# Minibinder mutants against a bacterial DUF4276 family protein

The target was a DUF4276 family protein from Bacteria.

Target sequence: MRRIVLFVEDYGHEAFINTLIKRLADENGIEVKIERRSVRGGHGKVITEYQLYLRDLRREMDRLPDLLIAATDANCKGYVERRREIEEKNEEFKNFTIYAIPDPHIERWLLLDSAAFKSVLGKGCDAPDQKCSKNRYKKLLLEAMQNAGVTPPLGGIEYAKDIVNAMNLQRMEQVDTSFGKFLKDIHNKFKEWGQH

Starting binder sequence: MKKQIEDLILDVKIEAEFEYDEEDGKTYVVADIDLIVTDLDGNEIDEYIFYIEYIDVDPDDFDKEYFEEQVIEYIVKKIKE

This is the structural model for those sequences.
């Protein structure tokens, strides 16, 4: 059994990523236990809270996870810059850390597979690569669900589990840089574990 | 809002603010929601944090209790899995 720590910005990131990791682990014959660590004090404190978590991890070196997944939105900085910003905080544990950085936000990842979206909600969607703004992809997700006849009271994250389970993950590696990089990193790690 | 489900206490707190977006000329509600799950002895079992945004929200029609109920319903469903 492999122990994974999932350091997440909010429950929407957890719901998506927890489901995805469990699905990928099952598909690779790997037993995993996922432990959540959430950002405290709001989404604006991801880097600070990550540094505090890493400090605590140093104090418990005999209890390191097999994998640390750190998740944060790229926001308007973009994938490359956001990854560099968070990755540079973790030189000591980088060999077992993978980053999930939705570009620009997790809501775009929910829109990437129109067929999966249709199978869950009854109608497909678009995931346009548009100019970044704070609420753009939250608005697009809400509109896609409303077009399917659904008004999601929690902004759409309540459907994350079903959408992720319906995704064609092999195709998803090719349709978006941020999601594709995360999927490739996880696949390589699980392949490594399956050979050992 | 507090609600007892079987042997669990679900305590939801919502902090909501209204933001005007100059880019599209619309008002959004931005909600930070914290749900704490305790047992009947008062021990904290779990915590869930939600960040929710809605567009075209009239501040006079915002129903905070509705969102608290939806968060509870969602977590109750998850617990029963």
């Amino acid at each position: 059994m492999r122990r994974i720590v999932l350091f997440v910005e909010d429950y929407g990131h957890e719901a998506f990523i927890n489901t995805l990791i469990k699905r990928l682990a099952d598909e690779n014959g790997i037993e995993v236990k996922i432990e959540r660590r959430s950002v405290r004090g709001g989404h604006g404190k991801v880097i600070t809270e990550y540094q505090l978590y890493l400090r605590d991890l140093r104090r418990e070196m005999d209890r390191l996870p097999d994998l640390l997944i750190a998740a944060t939105d790229a926001n308007c900085k973009g994938y490359v810059e956001r990854r560099r910003e968070i990755e540079e905080k973790n030189e000591e544990f980088k060999n077992f850390t993978i980053y999930a950085i939705p570009d620009p936000h997790i809501e775009r990842w929910l829109l990437l597979d129109s067929a999966a979206f249709k199978s869950v909600l009854g109608k497909g969607c678009d995931a346009p690569d548009q100019k970044c703004s704070k609420n753009r992809y939250k608005k697009l997700l809400l509109e896609a669900m409303q077009n399917a006849g659904v008004t999601p009271p929690l902004g759409g994250i309540e459907y994350a589990k079903d959408i992720v389970n319906a995704m064609n993950l092999q195709r998803m590696e090719q349709v978006d840089t941020s999601f594709g990089k995360f999927l490739k990193d996880i696949h390589n790690k699980f392949k490594e574990w399956g050979q050992h | 809002m507090k609600k007892q489900i079987e042997d669990l206490i679900l305590d939801v707190k919502i902090e909501a603010e209204f933001e005007y977006d100059e880019e599209d000329g619309k008002t959004y509600v931005v909600a930070d929601i914290d749900l704490i799950v305790t047992d009947l002895d008062g021990n904290e079992i779990d915590e869930y944090i939600f960040y929710i945004e809605y567009i075209d929200v009239d501040p006079d029609d915002f129903d905070k209790e509705y969102f608290e109920e939806q968060v509870i319903e969602y977590i109750v469903k998850k617990i029963k899995e």

All structures and outcomes here were computed, and none was measured.

## Helix 1 and the strands

The first mutant, V30I/E53G/Y74H, ranked far better than the start and became the current lead. Binder H74 kept the tyrosine's packing against target Y11, L154 and E158 and added a hydrogen bond to Y11. Binder I30 grazed target N135, while G53 gave up most of the glutamate's contact with target K138. The new hydrogen bond may have helped, but no mutation was tested alone.

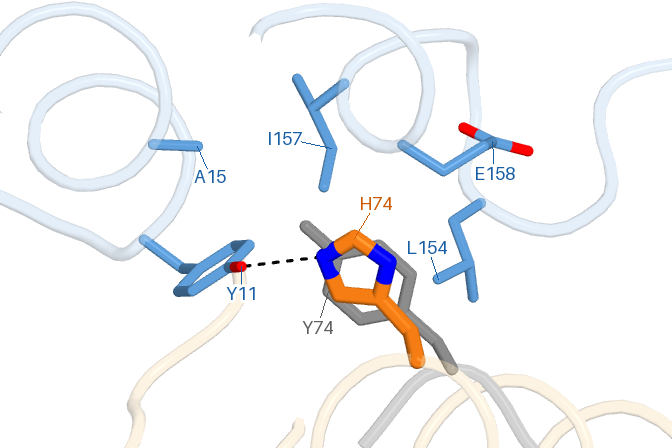
Y74H near target Y11, L154 and E158, with the old side chain gray, the new one orange and target residues blue. These views use one predicted model apiece and draw its polar contacts as dashes; only those that persist from model to model count as bonds in the text.

I30T/Y48H was predicted to weaken binding and was dropped. Binder Y48 had rested against target Y11, E14 and R36. Histidine lost that packing and took over binder I49's backbone hydrogen bond to target Y11, suggesting that strand 4 had slipped. Position 30 still only brushed target N135.

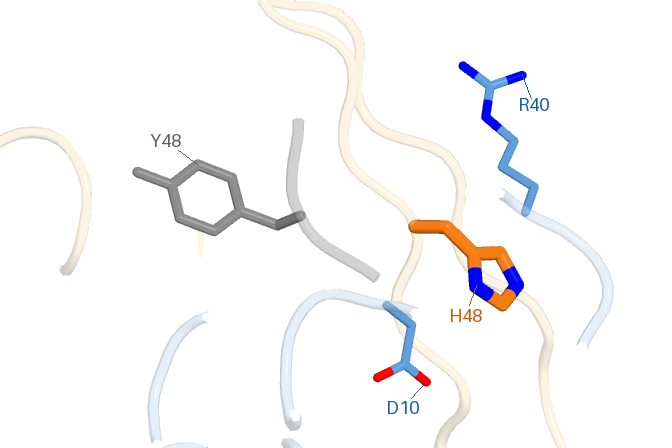
Y48H near target D10 and R40, with the old binder overlaid on the new pose.

## Around target K139 and P153

D56K, in a binder loop, ranked far worse and was rejected. Neither side chain contacted the target steadily, although binder Y48 lost its packing against target E14. The charge reversal may have mattered, but the contacts did not explain so large a drop.

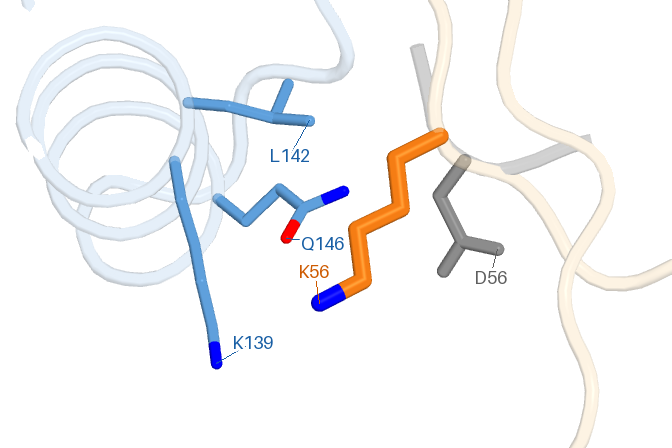
D56K with target K139, L142 and Q146.

D21Q/Y28N/Q70M was a far poorer predicted binder and was discarded. In the current lead, D21 on strand 2 formed a salt bridge with target K139, Y28 on strand 3 grazed that lysine, and Q70 on the helix lay against target P153 and L154. The mutant could not be placed reliably, so its contacts were unknown.

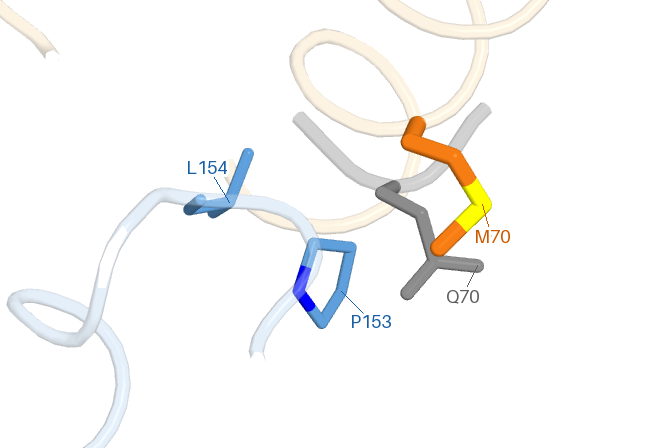
Q70M with target P153 and L154.

F67L, on helix 1, was expected to enhance affinity and was carried forward. Phenylalanine had lightly touched target P153, and leucine lightly touched both P153 and L154. A smaller side chain may have settled more easily beside this nonpolar loop, though such faint contacts explained little.

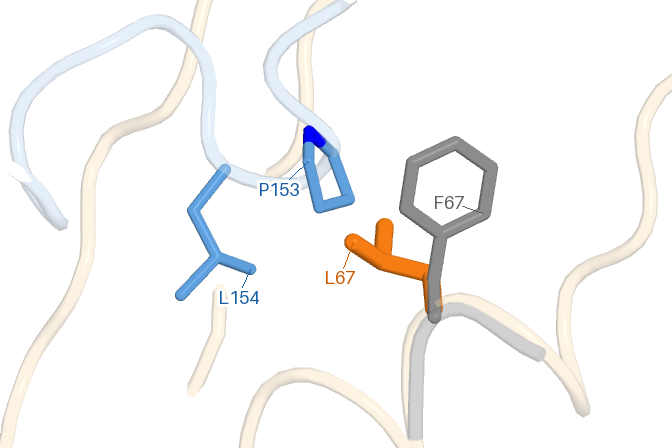
F67L beside target P153 and L154.

E23D/I55R ranked about level with the current lead and was not kept. On strand 4, I55 had only skimmed target L142, whereas the longer arginine lay against L142, E143 and Q146. Shortening binder loop residue 23 removed faint contacts with target R136 and K139. The added packing brought no net benefit in this pairing.

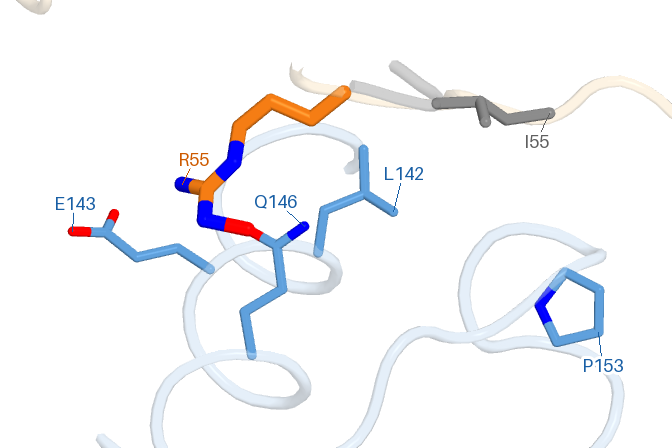
I55R with target L142, E143 and Q146.

## Around target Y11 and R40

E47K/H74F was expected to reduce affinity and was set aside. Binder position 47 kept its backbone hydrogen bond to target R36 but lost its salt bridge to R40. Binder F74 packed much as histidine had, yet its nonpolar ring could not hydrogen-bond to target Y11. Either polar loss could have contributed.

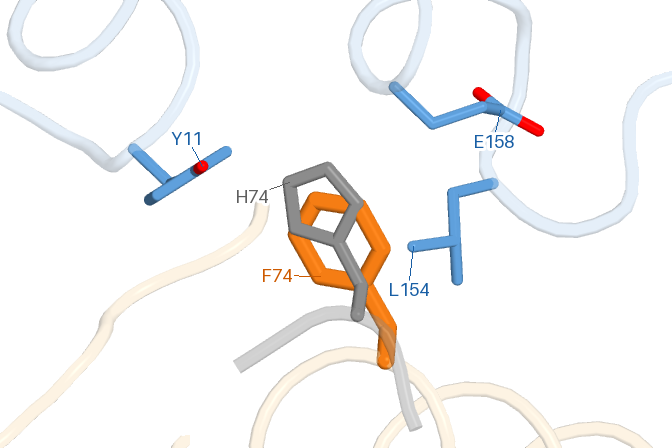
H74F among target Y11, L154 and E158.

I49Y/L67Y was a better predicted binder and became the current lead. On strand 4, Y49 retained the backbone hydrogen bond with target Y11 and added packing against D10, G42 and H43. Binder Y67 had only a glancing contact with target P153, while nearby V71 gained packing against target L154. The broad ring at position 49 was a plausible source of the gain, but its effect was not isolated.

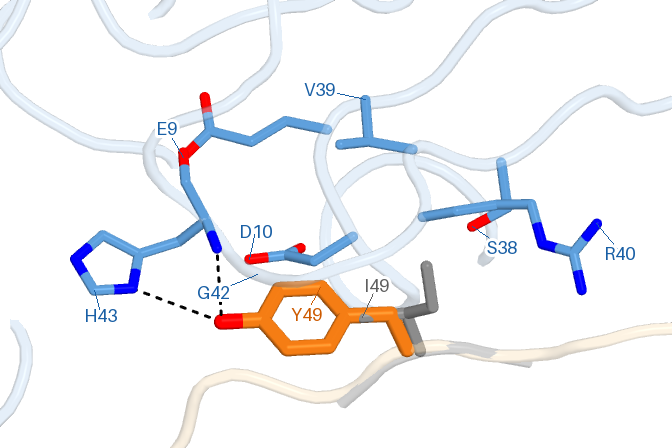
I49Y near target D10, G42 and H43.

E44D/F50R was predicted to weaken binding greatly and was rejected. Binder F50 had packed against target Y11 and I157. In a shifted pose, arginine lay against target G42 and took over binder Y49's backbone bond to target Y11, as though a charge were unsuited to the ring's nonpolar site. The shorter D44, in a binder loop, lost the salt bridge to target R40.

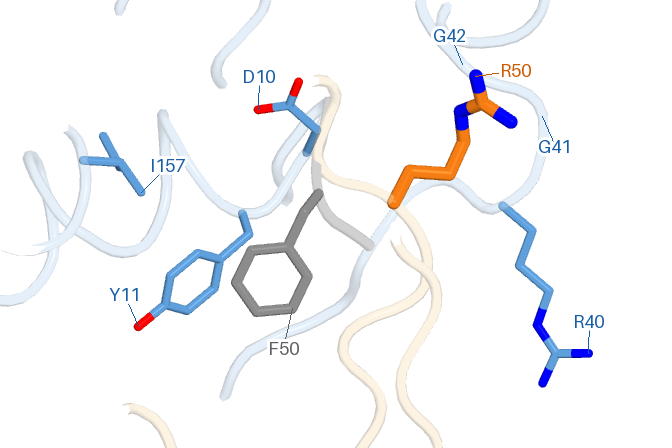
F50R with target Y11, G42 and I157.

F50A/E81K ranked far worse, leaving the current lead in place. Alanine scarcely reached target Y11 and I157, which the phenyl ring had covered. At the binder's C terminus, K81 replaced a salt bridge to target K161 with a close approach of like charges. Both lost packing and repulsion were plausible causes.

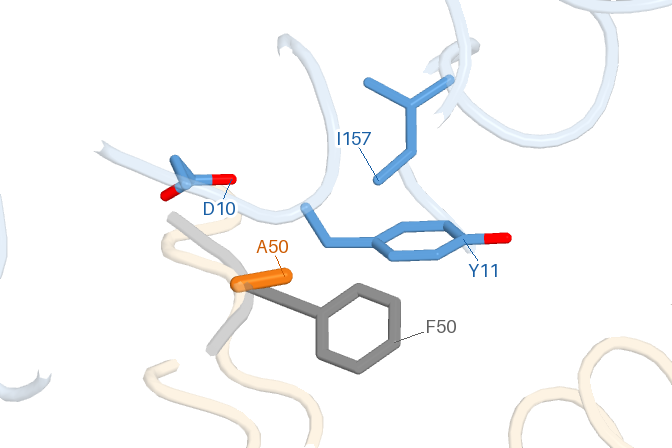
F50A with target D10, Y11 and I157.

E47K/K78E left predicted binding about the same and was not adopted. Binder position 47 again lost its salt bridge to target R40, while helix position 78 traded a bridge with target E14 for one with K161. This hinted that H74F had caused the earlier E47K/H74F decline, although K78E might have compensated here.

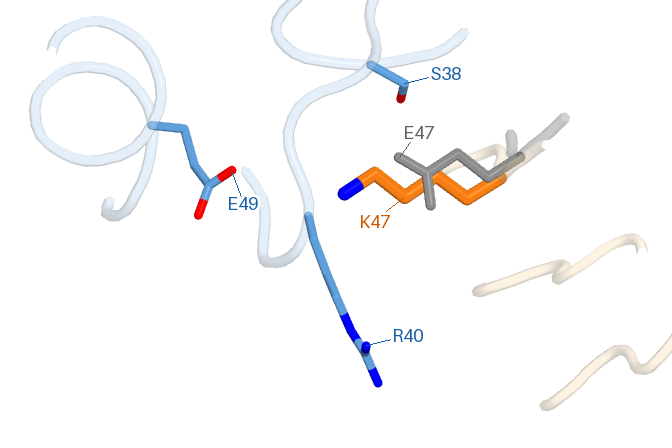
E47K near target S38 and R40.

## Strands 2 and 4

D21L was expected to reduce affinity sharply and was discarded. The aspartate had packed against target K139 and formed a salt bridge with it, whereas leucine made no stable contact. Binder E19 also lost its links to target N135 and K139. Binder E23 picked up a bridge to that lysine, apparently an inadequate substitute.

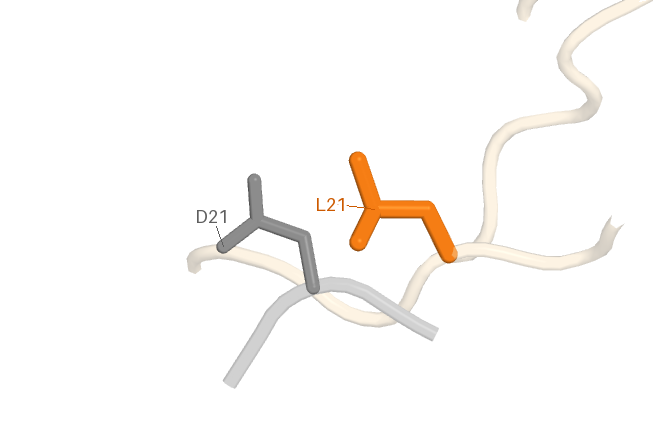
D21L, with the old binder overlaid on the new pose and no target residue close enough to draw.

I52Y was a poorer predicted binder and was not retained. On strand 4, isoleucine had sat against target L154 and I157. Tyrosine kept L154, reached G155 and hydrogen-bonded to the P153 backbone, but lost I157. Binder E19, I30 and Y51 also lost contacts, suggesting that the bulkier ring disturbed the fit of the sheet.

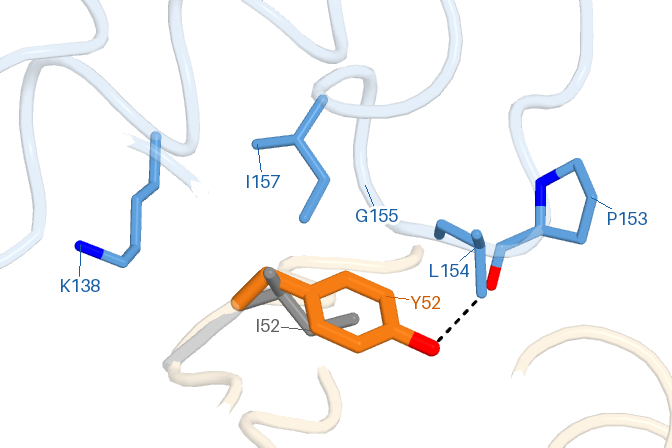
I52Y among target P153, L154, G155 and I157.

D21Y ranked far worse than the current lead and was dropped. Tyrosine merely brushed target N135, and both binder positions 19 and 21 lost their salt bridges to target K139, with binder E23 again stepping in. Similar results for aliphatic and aromatic replacements pointed to the missing carboxylate as the cause.

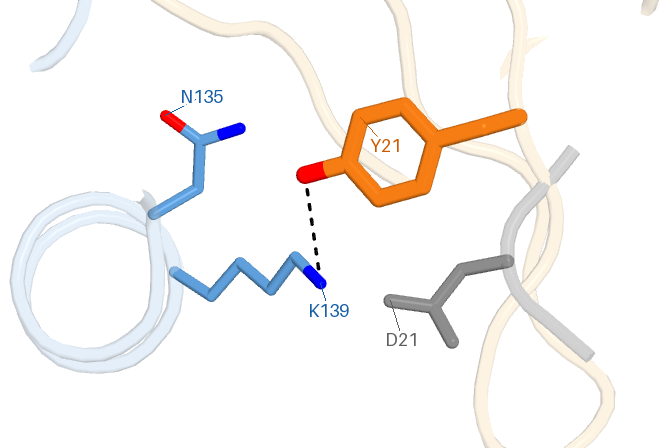
D21Y near target N135 and K139, with the old binder overlaid on the new pose.

Y48R/Y49F/I52Y was predicted to weaken binding severely and was rejected. Binder R48 left the tyrosine's site on target Y11 and R36 for the like-charged R40. Binder F49 lay against target Y11 but lost the backbone bond and the packing against D10, G42 and H43. Binder Y52 no longer reached target L154 or I157. With strand 4 so rearranged, the loss could not be assigned to one mutation.

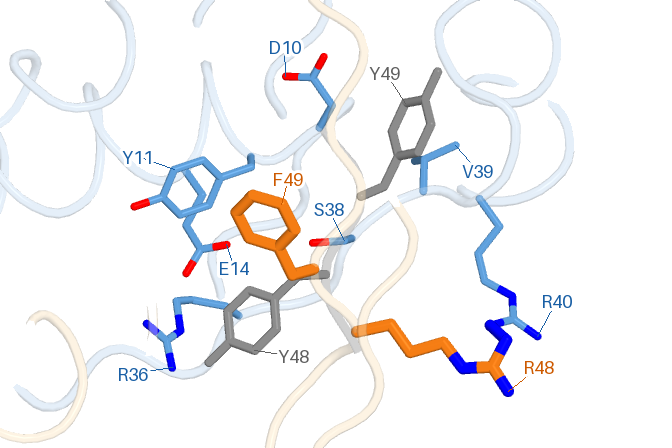
Y49F and Y48R with target D10, Y11, R36 and R40.

## The binder loops and position 50

E23W made no appreciable difference to predicted binding and was not kept. The glutamate's salt bridge to target R136 gave way to a slight touch between tryptophan and target Q130, so this loop bridge appeared dispensable.

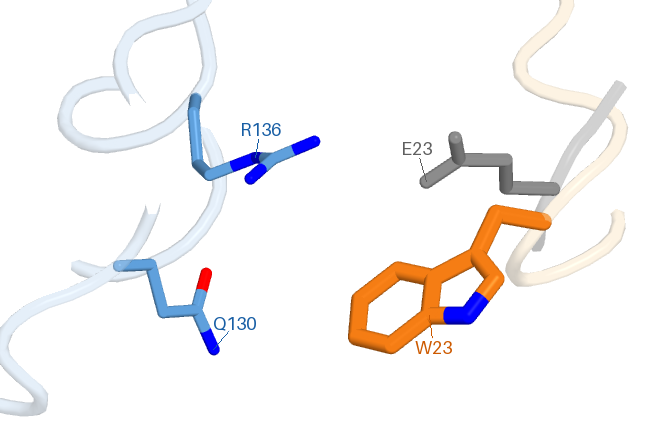
E23W near target Q130 and R136.

E44H/F50M ranked about the same as the current lead, which stayed. Binder H44 lost the salt bridge to target R40, and binder M50 kept packing against target Y11 but not I157. A large nonpolar side chain thus seemed sufficient at position 50. Tolerance of the lost bridge also pointed to F50R as the likelier cause of the E44D/F50R decline.

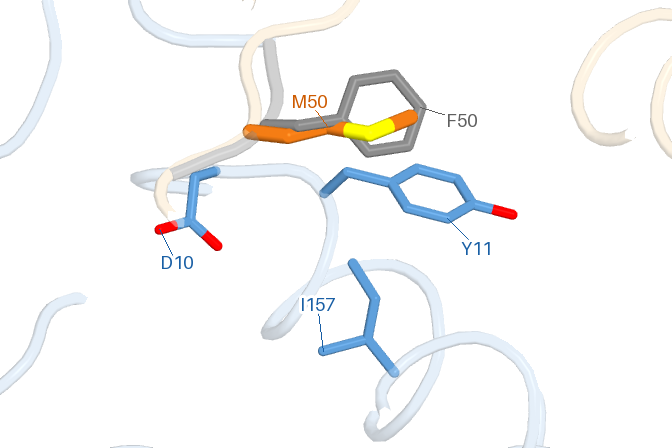
F50M with target D10, Y11 and I157.

## What the target wants from a binder

The best design overall came from the I49Y/L67Y mutant. It carried V30I/I49Y/E53G/F67Y/Y74H relative to the start, ranked far better than it, and had a confidently predicted interface.

Final binder sequence: MKKQIEDLILDVKIEAEFEYDEEDGKTYVIADIDLIVTDLDGNEIDEYYFYIGYIDVDPDDFDKEYYEEQVIEHIVKKIKE

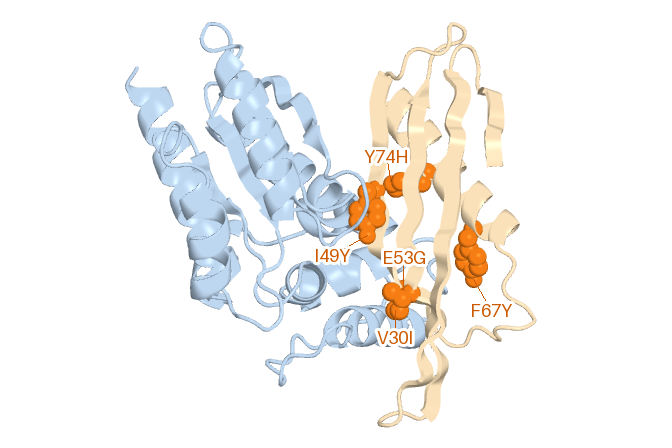
The final complex, with the target pale blue, the binder pale orange and side chains that differ from the start as orange spheres.

The predictions favored an interface built on binder strand 4, with the backbone of position 49 hydrogen-bonded to target Y11. The preferred side chains were tyrosine at 48 against target Y11 and R36, tyrosine at 49 against target D10, G42 and H43, a large nonpolar residue at 50, and isoleucine over tyrosine at 52 beside target L154 and I157. On the helix, H74 combined packing with a hydrogen bond to target Y11. Of these preferences, only that at 52 was tested alone.

The clearest charge preference was for aspartate at binder position 21, paired with target K139 and supported by binder E19. Salt bridges from binder positions 23, 44 and possibly 47 seemed to matter less.

The predictions argued against hydrophobic residues at binder position 21 and lysine at 56. Combined mutants also cautioned against alanine or arginine at 50, histidine at 48, and positive charges at 48 or 81, near target R40 and K161. Overall, they favored adding contacts while preserving both the strand 4 pairing and the acidic anchor on target K139.